Substitutions in a nanobody against FabG

The nanobody covers a largely nonpolar surface of FabG, the 3-oxoacyl-[acyl-carrier-protein] reductase from Actinomycetes, where a methionine-bearing loop lies beside a helical region offering phenylalanine, alanine, methionine and isoleucine. Every structure and binding effect described here is computed, not measured.

Target sequence: MGGFDRHADGLDILVNNAAIGNSRPIEEIDEEEHDRLFAVNVKAPFFLVKHGMTRLRDDGRVINISSGLARTAAMPHNMAYAMTKAALDVFSRDLSKVLGPRGITVNSVAPGLTTTDNTAAFLSTEAGRAMAEGISALGRVGAVDDIADVVAFLASDESRWVTGSWVDATGGSLT

Starting nanobody: EVQLVESGGGLVQAGGSLRLSCVASGITYLNYPMAWYRQPPGNERDWVATIFGEYITYADSVKGRFTVSRDNAKNTLYLQMNSLEPEDTATYYCWDFTYKIWGQGTLVTVSS

Here is the predicted structure of the unmutated complex.
Amino acid sequence: MGGFDRHADGLDILVNNAAIGNSRPIEEIDEEEHDRLFAVNVKAPFFLVKHGMTRLRDDGRVINISSGLARTAAMPHNMAYAMTKAALDVFSRDLSKVLGPRGITVNSVAPGLTTTDNTAAFLSTEAGRAMAEGISALGRVGAVDDIADVVAFLASDESRWVTGSWVDATGGSLT
Amino acid sequence: EVQLVESGGGLVQAGGSLRLSCVASGITYLNYPMAWYRQPPGNERDWVATIFGEYITYADSVKGRFTVSRDNAKNTLYLQMNSLEPEDTATYYCWDFTYKIWGQGTLVTVSS
């Protein structure tokens, strides 16, 4: 679920981090699972921004947590999830034009395979860790801090010229 | 009624080759992530290889000698084992991470 995140320097920051995924072939996804994925991953962030836009300060930040799966077909059993992340990326791009006159930047951050609550079970196996380490150009499993540091940069004043961007934080797994 | 059935095991001389199959039944799927494991006599199951979408990863002990492939039309996962060594003697299992099930295993014996 997305929400507001406040920086120590007083900037208003909205981070949308939709948490639910899927791992079912297209033949097995029912309408309830599909609709739940879209409600959480697409609808909720859209309306959080709609209702929160007047509370965001000028020069603020919107950061949408996407996924490397929005840009690769390597995991086709995650297609419904990947579709929701692609939708969120379109939202980031178009929203950057809407909020740009207020000095607000809007970016997507795309993690790869990282150790999170959603991936911990698979990554705790030897098989999962070997897979993640083999996929990344940097040769290791991503950590939560690797993504958090990218988000912190995009929340900071140093990123003021970065907007409408899809920031690849996959550890080079899409190359 | 979801089942995995391994086959293709047998006795082979060192340096030889075998191809193992794991046929899934009771479901229609592109079944990733899936893995091959092996259990040497008197030991725990060891990871051999994983297929996860387009990505295939191997344990260091088999890299370069074993190859995983999948035939989705036949609902079958394969393990091609080349340059077999006596240390490869084990019962080989397939594992499905989605349904969390094992097959019954197929025995590979590599003689010197």

Numbering runs sequentially along each chain, with no antibody scheme. At the start, the binder's CDR2 spans the target's A74, M75, M131 and I135, while binder Y32 in CDR1 hydrogen-bonds to the backbone of target M75 and H77. Each variant is made from, and compared with, the best design so far.

1. Problem: What is the verdict on F97->D in the binder's CDR3? Solution: Predicted to be detrimental. F97 rests against target F122 and A127, whereas the aspartate variant cannot be placed reliably. A short, charged side chain is probably a poor partner for this nonpolar patch. F97 stays.

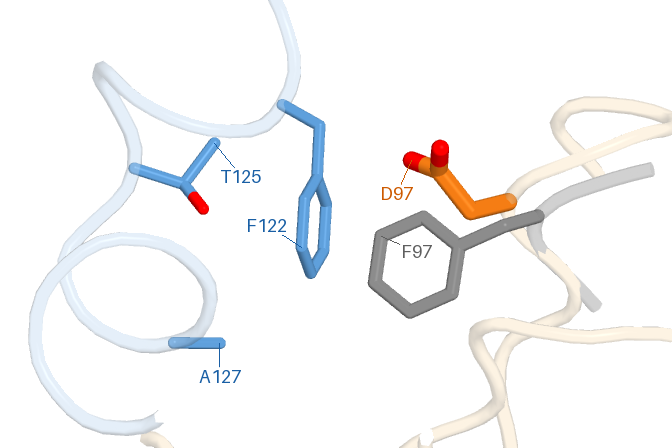
F97->D near target F122, T125 and A127, with the old side chain gray, the new one orange and target residues blue. The close-ups each come from a single predicted structure, whose polar contacts are dashed; only those that persist from model to model count as bonds in the text.

2. Problem: Does T50->F in CDR2 improve, impair or maintain predicted binding? Solution: It likely impairs it. The binder's small threonine touches target M131, and with phenylalanine no dependable arrangement emerges. A rigid ring may be too bulky here, so T50 remains.

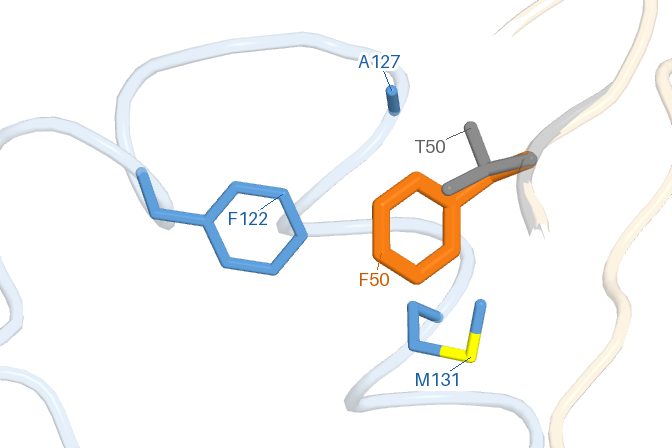
T50->F laid onto the earlier design's pose, with target F122, A127 and M131.

3. Problem: What happens to binding with Y55->H in CDR2? Solution: It is predicted to go down. Binder Y55 lies against target A74, M75, M131 and I135, while the histidine variant's position is uncertain. A smaller, more polar ring plausibly covers these nonpolar residues less well. Tyrosine is kept.

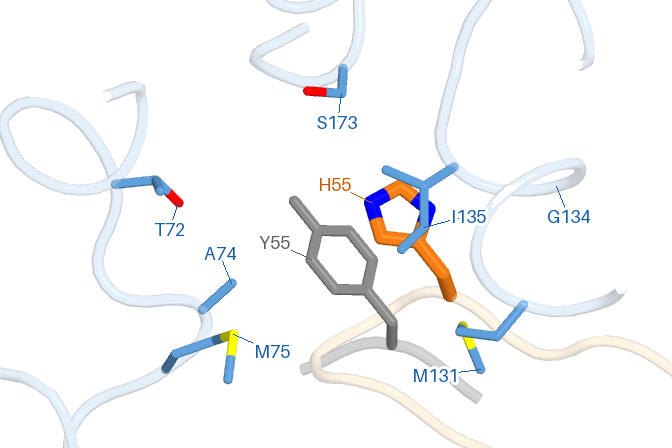
Y55->H amid target A74, M75, M131 and I135.

4. Problem: Suppose G53->R is swapped into CDR2. Is that an upgrade? Solution: No, a predicted downgrade. The binder's glycine only grazes target A74 and M75, and the arginine variant has no trustworthy placement. The turn may need glycine's flexibility or lack room for a side chain. G53 stays.

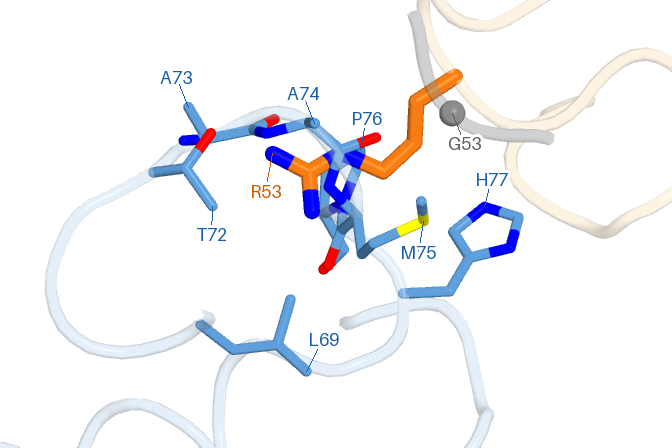
G53->R laid onto the earlier design's pose, beside target A73, A74, M75 and P76.

5. Problem: What is the verdict on T57->L in CDR2? Solution: Detrimental, by prediction. Binder T57 meets target A130 and M131, but with leucine the complex is not modelled convincingly. Although leucine suits nonpolar neighbors in principle, it may be too large this close to the helix. Threonine is retained.

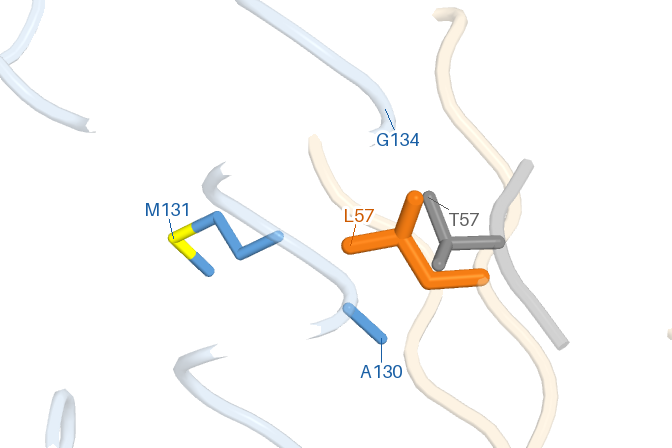
T57->L beside target A130, M131 and G134.

6. Problem: Does T50->Q improve, impair or maintain predicted binding? Solution: It likely maintains it. Glutamine trades threonine's contact with target M131 for a hydrogen bond to the backbone of A127, and the binder shifts. Binder F52 leaves target F122 and gains I135, while binder E54 and Y55 stop leaning on A74. Binder D60 gains a backbone hydrogen bond with target E126 but brings like charges together. Gains and losses seem to cancel, and T50 stays.

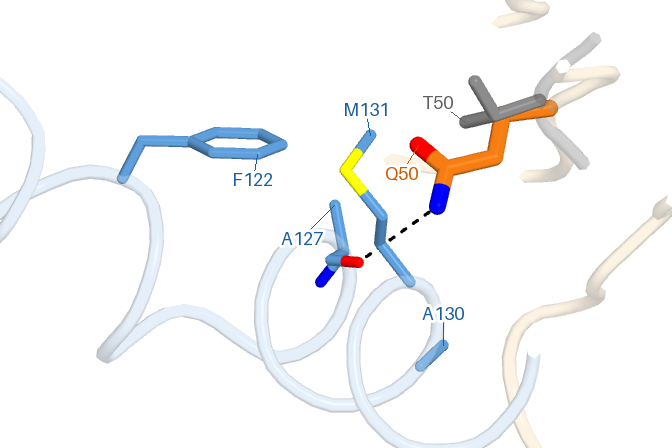
T50->Q with target F122, A127, A130 and M131.

7. Problem: What happens to binding with T57->I? Solution: It is expected to go down. Isoleucine branches as threonine does, yet no reliable arrangement replaces the original contacts with target A130 and M131. Together with leucine, this suggests that the position needs threonine's small size or its hydroxyl. T57 remains.

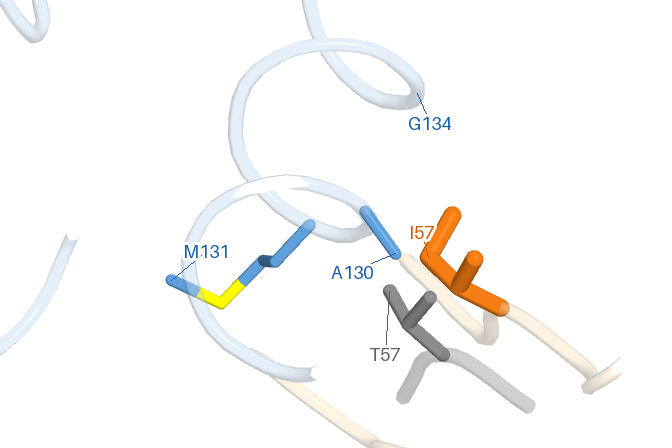
T57->I beside target A130, M131 and G134.

8. Problem: Would swapping in E54->I in CDR2 be an upgrade? Solution: Yes, a predicted upgrade. Both binder residues touch target A74 and form a backbone-to-backbone hydrogen bond with it. Since those contacts are unchanged, the gain may come from setting a nonpolar side chain, instead of a charge, against the alanine. This variant becomes the best design so far.

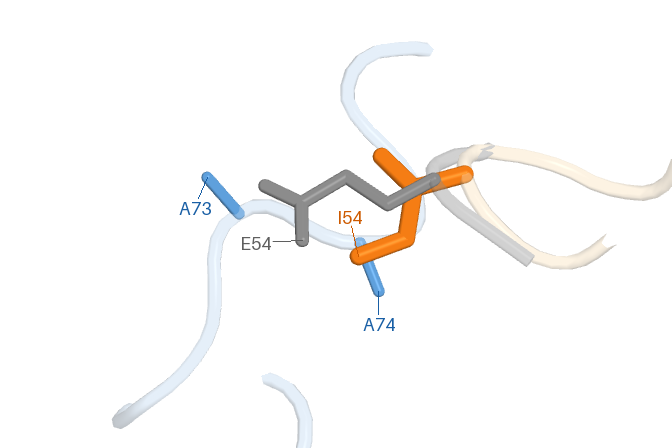
E54->I next to target A73 and A74.

9. Problem: What is the verdict on Y32->L in CDR1? Solution: Computed to be detrimental. In the design carrying I54, binder Y32 no longer has a consistent target contact, and leucine makes none either. Contacts therefore do not explain the loss, though the ring may help shape CDR1. Y32 is kept.

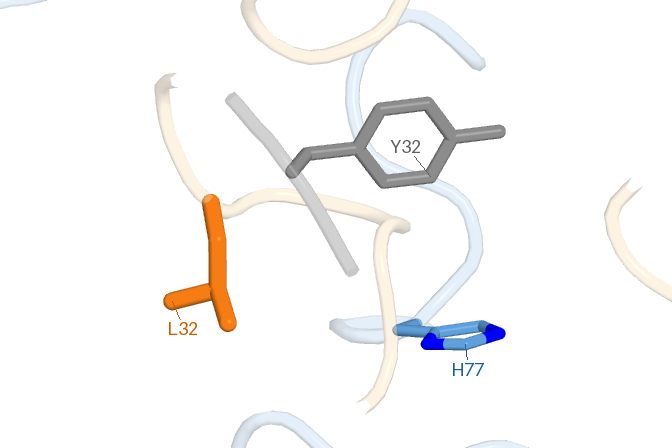
Y32->L near target H77.

10. Problem: Does N31->D in CDR1 improve, impair or maintain predicted binding? Solution: It likely maintains it. The binder's asparagine has no lasting hold on the target, while the similarly sized aspartate touches target P76 and H77. The added contact brings no clear benefit, perhaps because a charge is costly to shield from water. N31 stays.

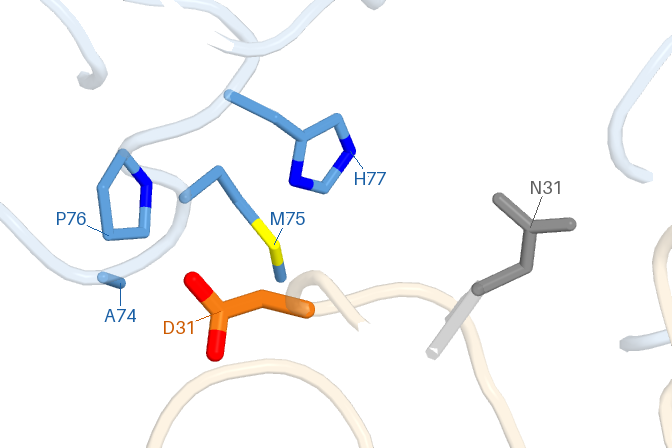
N31->D with the old binder laid onto the new pose, near target M75, P76 and H77.

11. Problem: What happens to binding with F52->M in CDR2? Solution: It is predicted to go up. Methionine keeps phenylalanine's contacts with target M75 and M131, although binder Y55 loses M75. The contacts alone do not account for the gain, but a flexible chain may settle between the target's methionines more easily than a ring. M52 joins I54 in the best design so far.

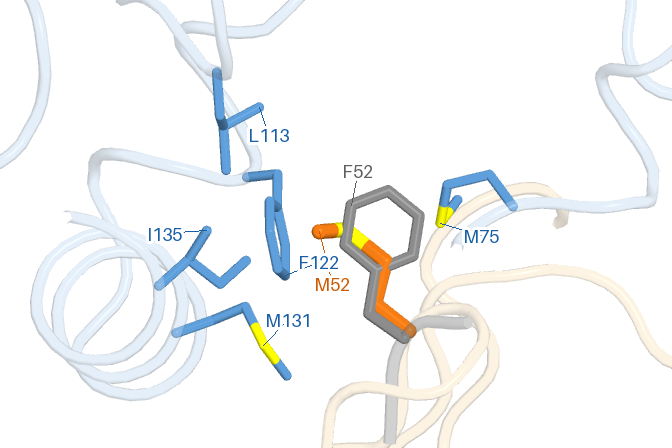
F52->M among target M75, L113, F122, M131 and I135.

12. Problem: Would swapping in Y55->M be an upgrade? Solution: No, a downgrade in the model. Methionine retains tyrosine's contacts with target A74, M131 and I135 and adds M75, while binder Y32 loses a contact it now has with target H77. Reaching more residues need not mean fitting better, and tyrosine's shape may matter. Y55 stays.

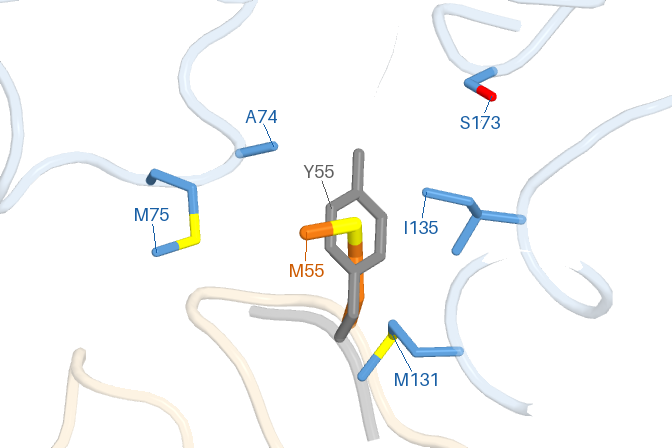
Y55->M with target A74, M75, M131, I135 and S173.

13. Problem: What is the verdict on P33->L in CDR1? Solution: Predicted to be detrimental. Proline and leucine both touch target F122. Binder Y29 gains target E27, but binder F97 loses A127. Proline's compact, rigid ring may help position the neighboring loops, and it is retained.

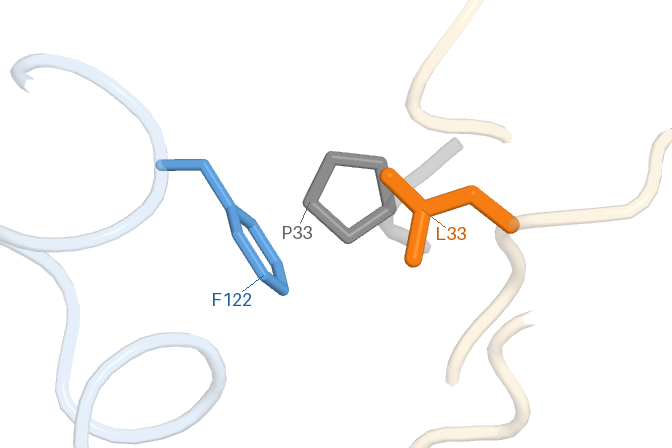
P33->L against target F122.

14. Problem: Does Y55->W improve, impair or maintain predicted binding? Solution: It likely impairs it. Tryptophan adds target M75 to tyrosine's contacts, but the binder's CDR1 changes partners. Y29 trades target E28 for E27, Y32 trades H77 for P25, and P33 trades F122 for H77. With smaller, flexible and larger replacements all faring worse, tyrosine's particular shape or hydroxyl seems important. Y55 remains.

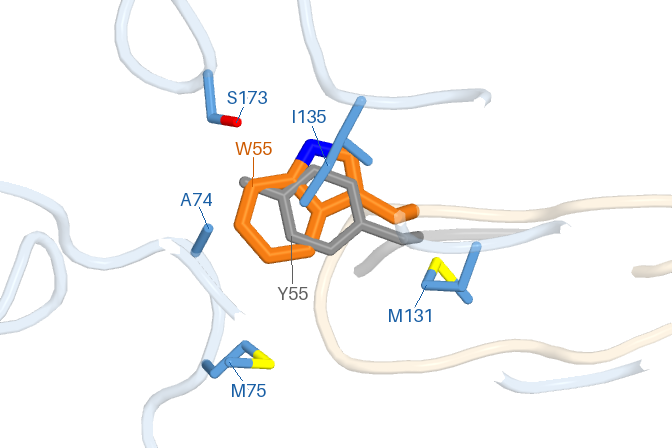
Y55->W with target A74, M75, M131, I135 and S173.

15. Problem: What happens to binding with I54->F? Solution: It is predicted to fall sharply. Phenylalanine loses both the backbone hydrogen bond and the nonpolar contact with target A74. Binder Y29 also lets go of target P25 and E28, and binder P33 of F122. New contacts, from binder Y55 to the backbone of target S173 and binder Y99 to target E28, do not compensate. The ring probably cannot fit where isoleucine does, so I54 stays.

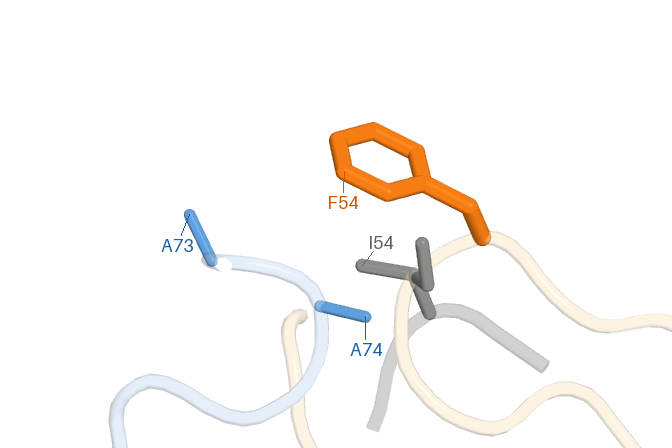
I54->F near target A73 and A74.

16. Problem: Would swapping in Y29->L in CDR1 be an upgrade? Solution: No, an expected downgrade. Binder Y29 hydrogen-bonds to the backbone of target S23 and lies along R24, P25, E28 and H77, none of which leucine holds. Binder N31 picks up target H77 as Y32 loses it, and binder F97 loses target A127. This partly polar edge seems to favor tyrosine's reach and hydroxyl. Y29 is kept.

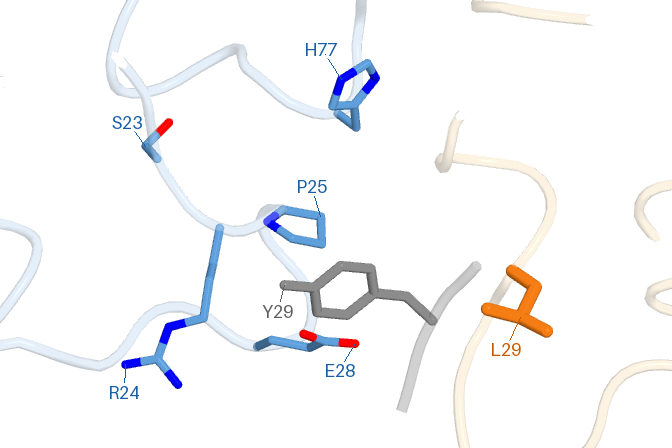
Y29->L with target S23, R24, P25, E28 and H77.

17. Problem: What is the verdict on G53->L? Solution: Strongly detrimental, by prediction. Leucine presses on target A74, which glycine only brushes. Binder Y29 loses target P25 and E28, binder P33 moves from target F122 to H77, and binder Y99 gains E28. As with arginine, a side chain here may distort the turn or displace the binder. G53 stays.

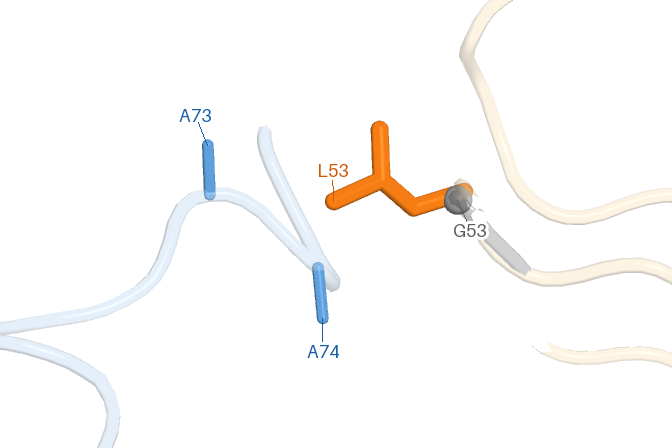
G53->L with the old binder laid onto the new pose, near target A73 and A74.

18. Problem: Does I56->V in CDR2 improve, impair or maintain predicted binding? Solution: It likely improves it. Neither binder residue touches the target consistently, so contacts offer no explanation. The smaller side chain might help CDR2 settle. V56 is carried forward.

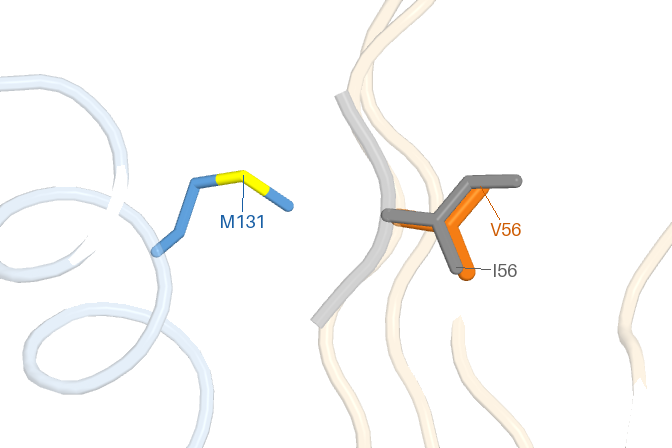
I56->V near target M131.

The best design overall carries F52->M/E54->I/I56->V. It is predicted to bind far better than the starting nanobody, although its modelled interface is only moderately certain.

Final nanobody: EVQLVESGGGLVQAGGSLRLSCVASGITYLNYPMAWYRQPPGNERDWVATIMGIYVTYADSVKGRFTVSRDNAKNTLYLQMNSLEPEDTATYYCWDFTYKIWGQGTLVTVSS

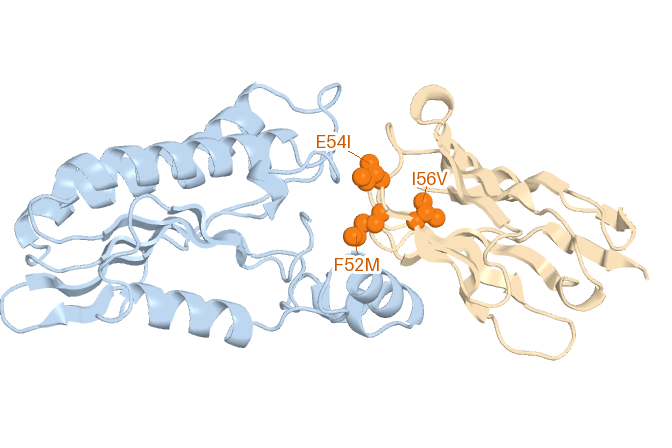
The whole final complex, with the target pale blue, the binder pale orange and the side chains that differ from the start as orange spheres.

The predictions favor a closely fitted, mostly nonpolar CDR2. Flexible M52 meets target M75, F122 and M131, isoleucine at binder position 54 keeps the backbone hydrogen bond to target A74, and Y55 covers target A74, M131 and I135. The binder's small T50 and T57 flank target M131, with glutamine tolerated at position 50. Glycine is preferred at position 53, and valine over isoleucine at position 56.

Around this center, binder P33 and F97 meet target F122, and framework W47, never varied, covers target E126, A127 and A130. The CDR1 tyrosines are favored over leucine, with Y29 against target R24, P25 and E28, and Y32 against M75 and H77.

The predictions argue against bulky side chains at binder positions 53 and 57, phenylalanine at 50 or 54, aspartate at 97, and losing Y55 or P33. On this surface they favor nonpolar side chains only where the size and shape also fit.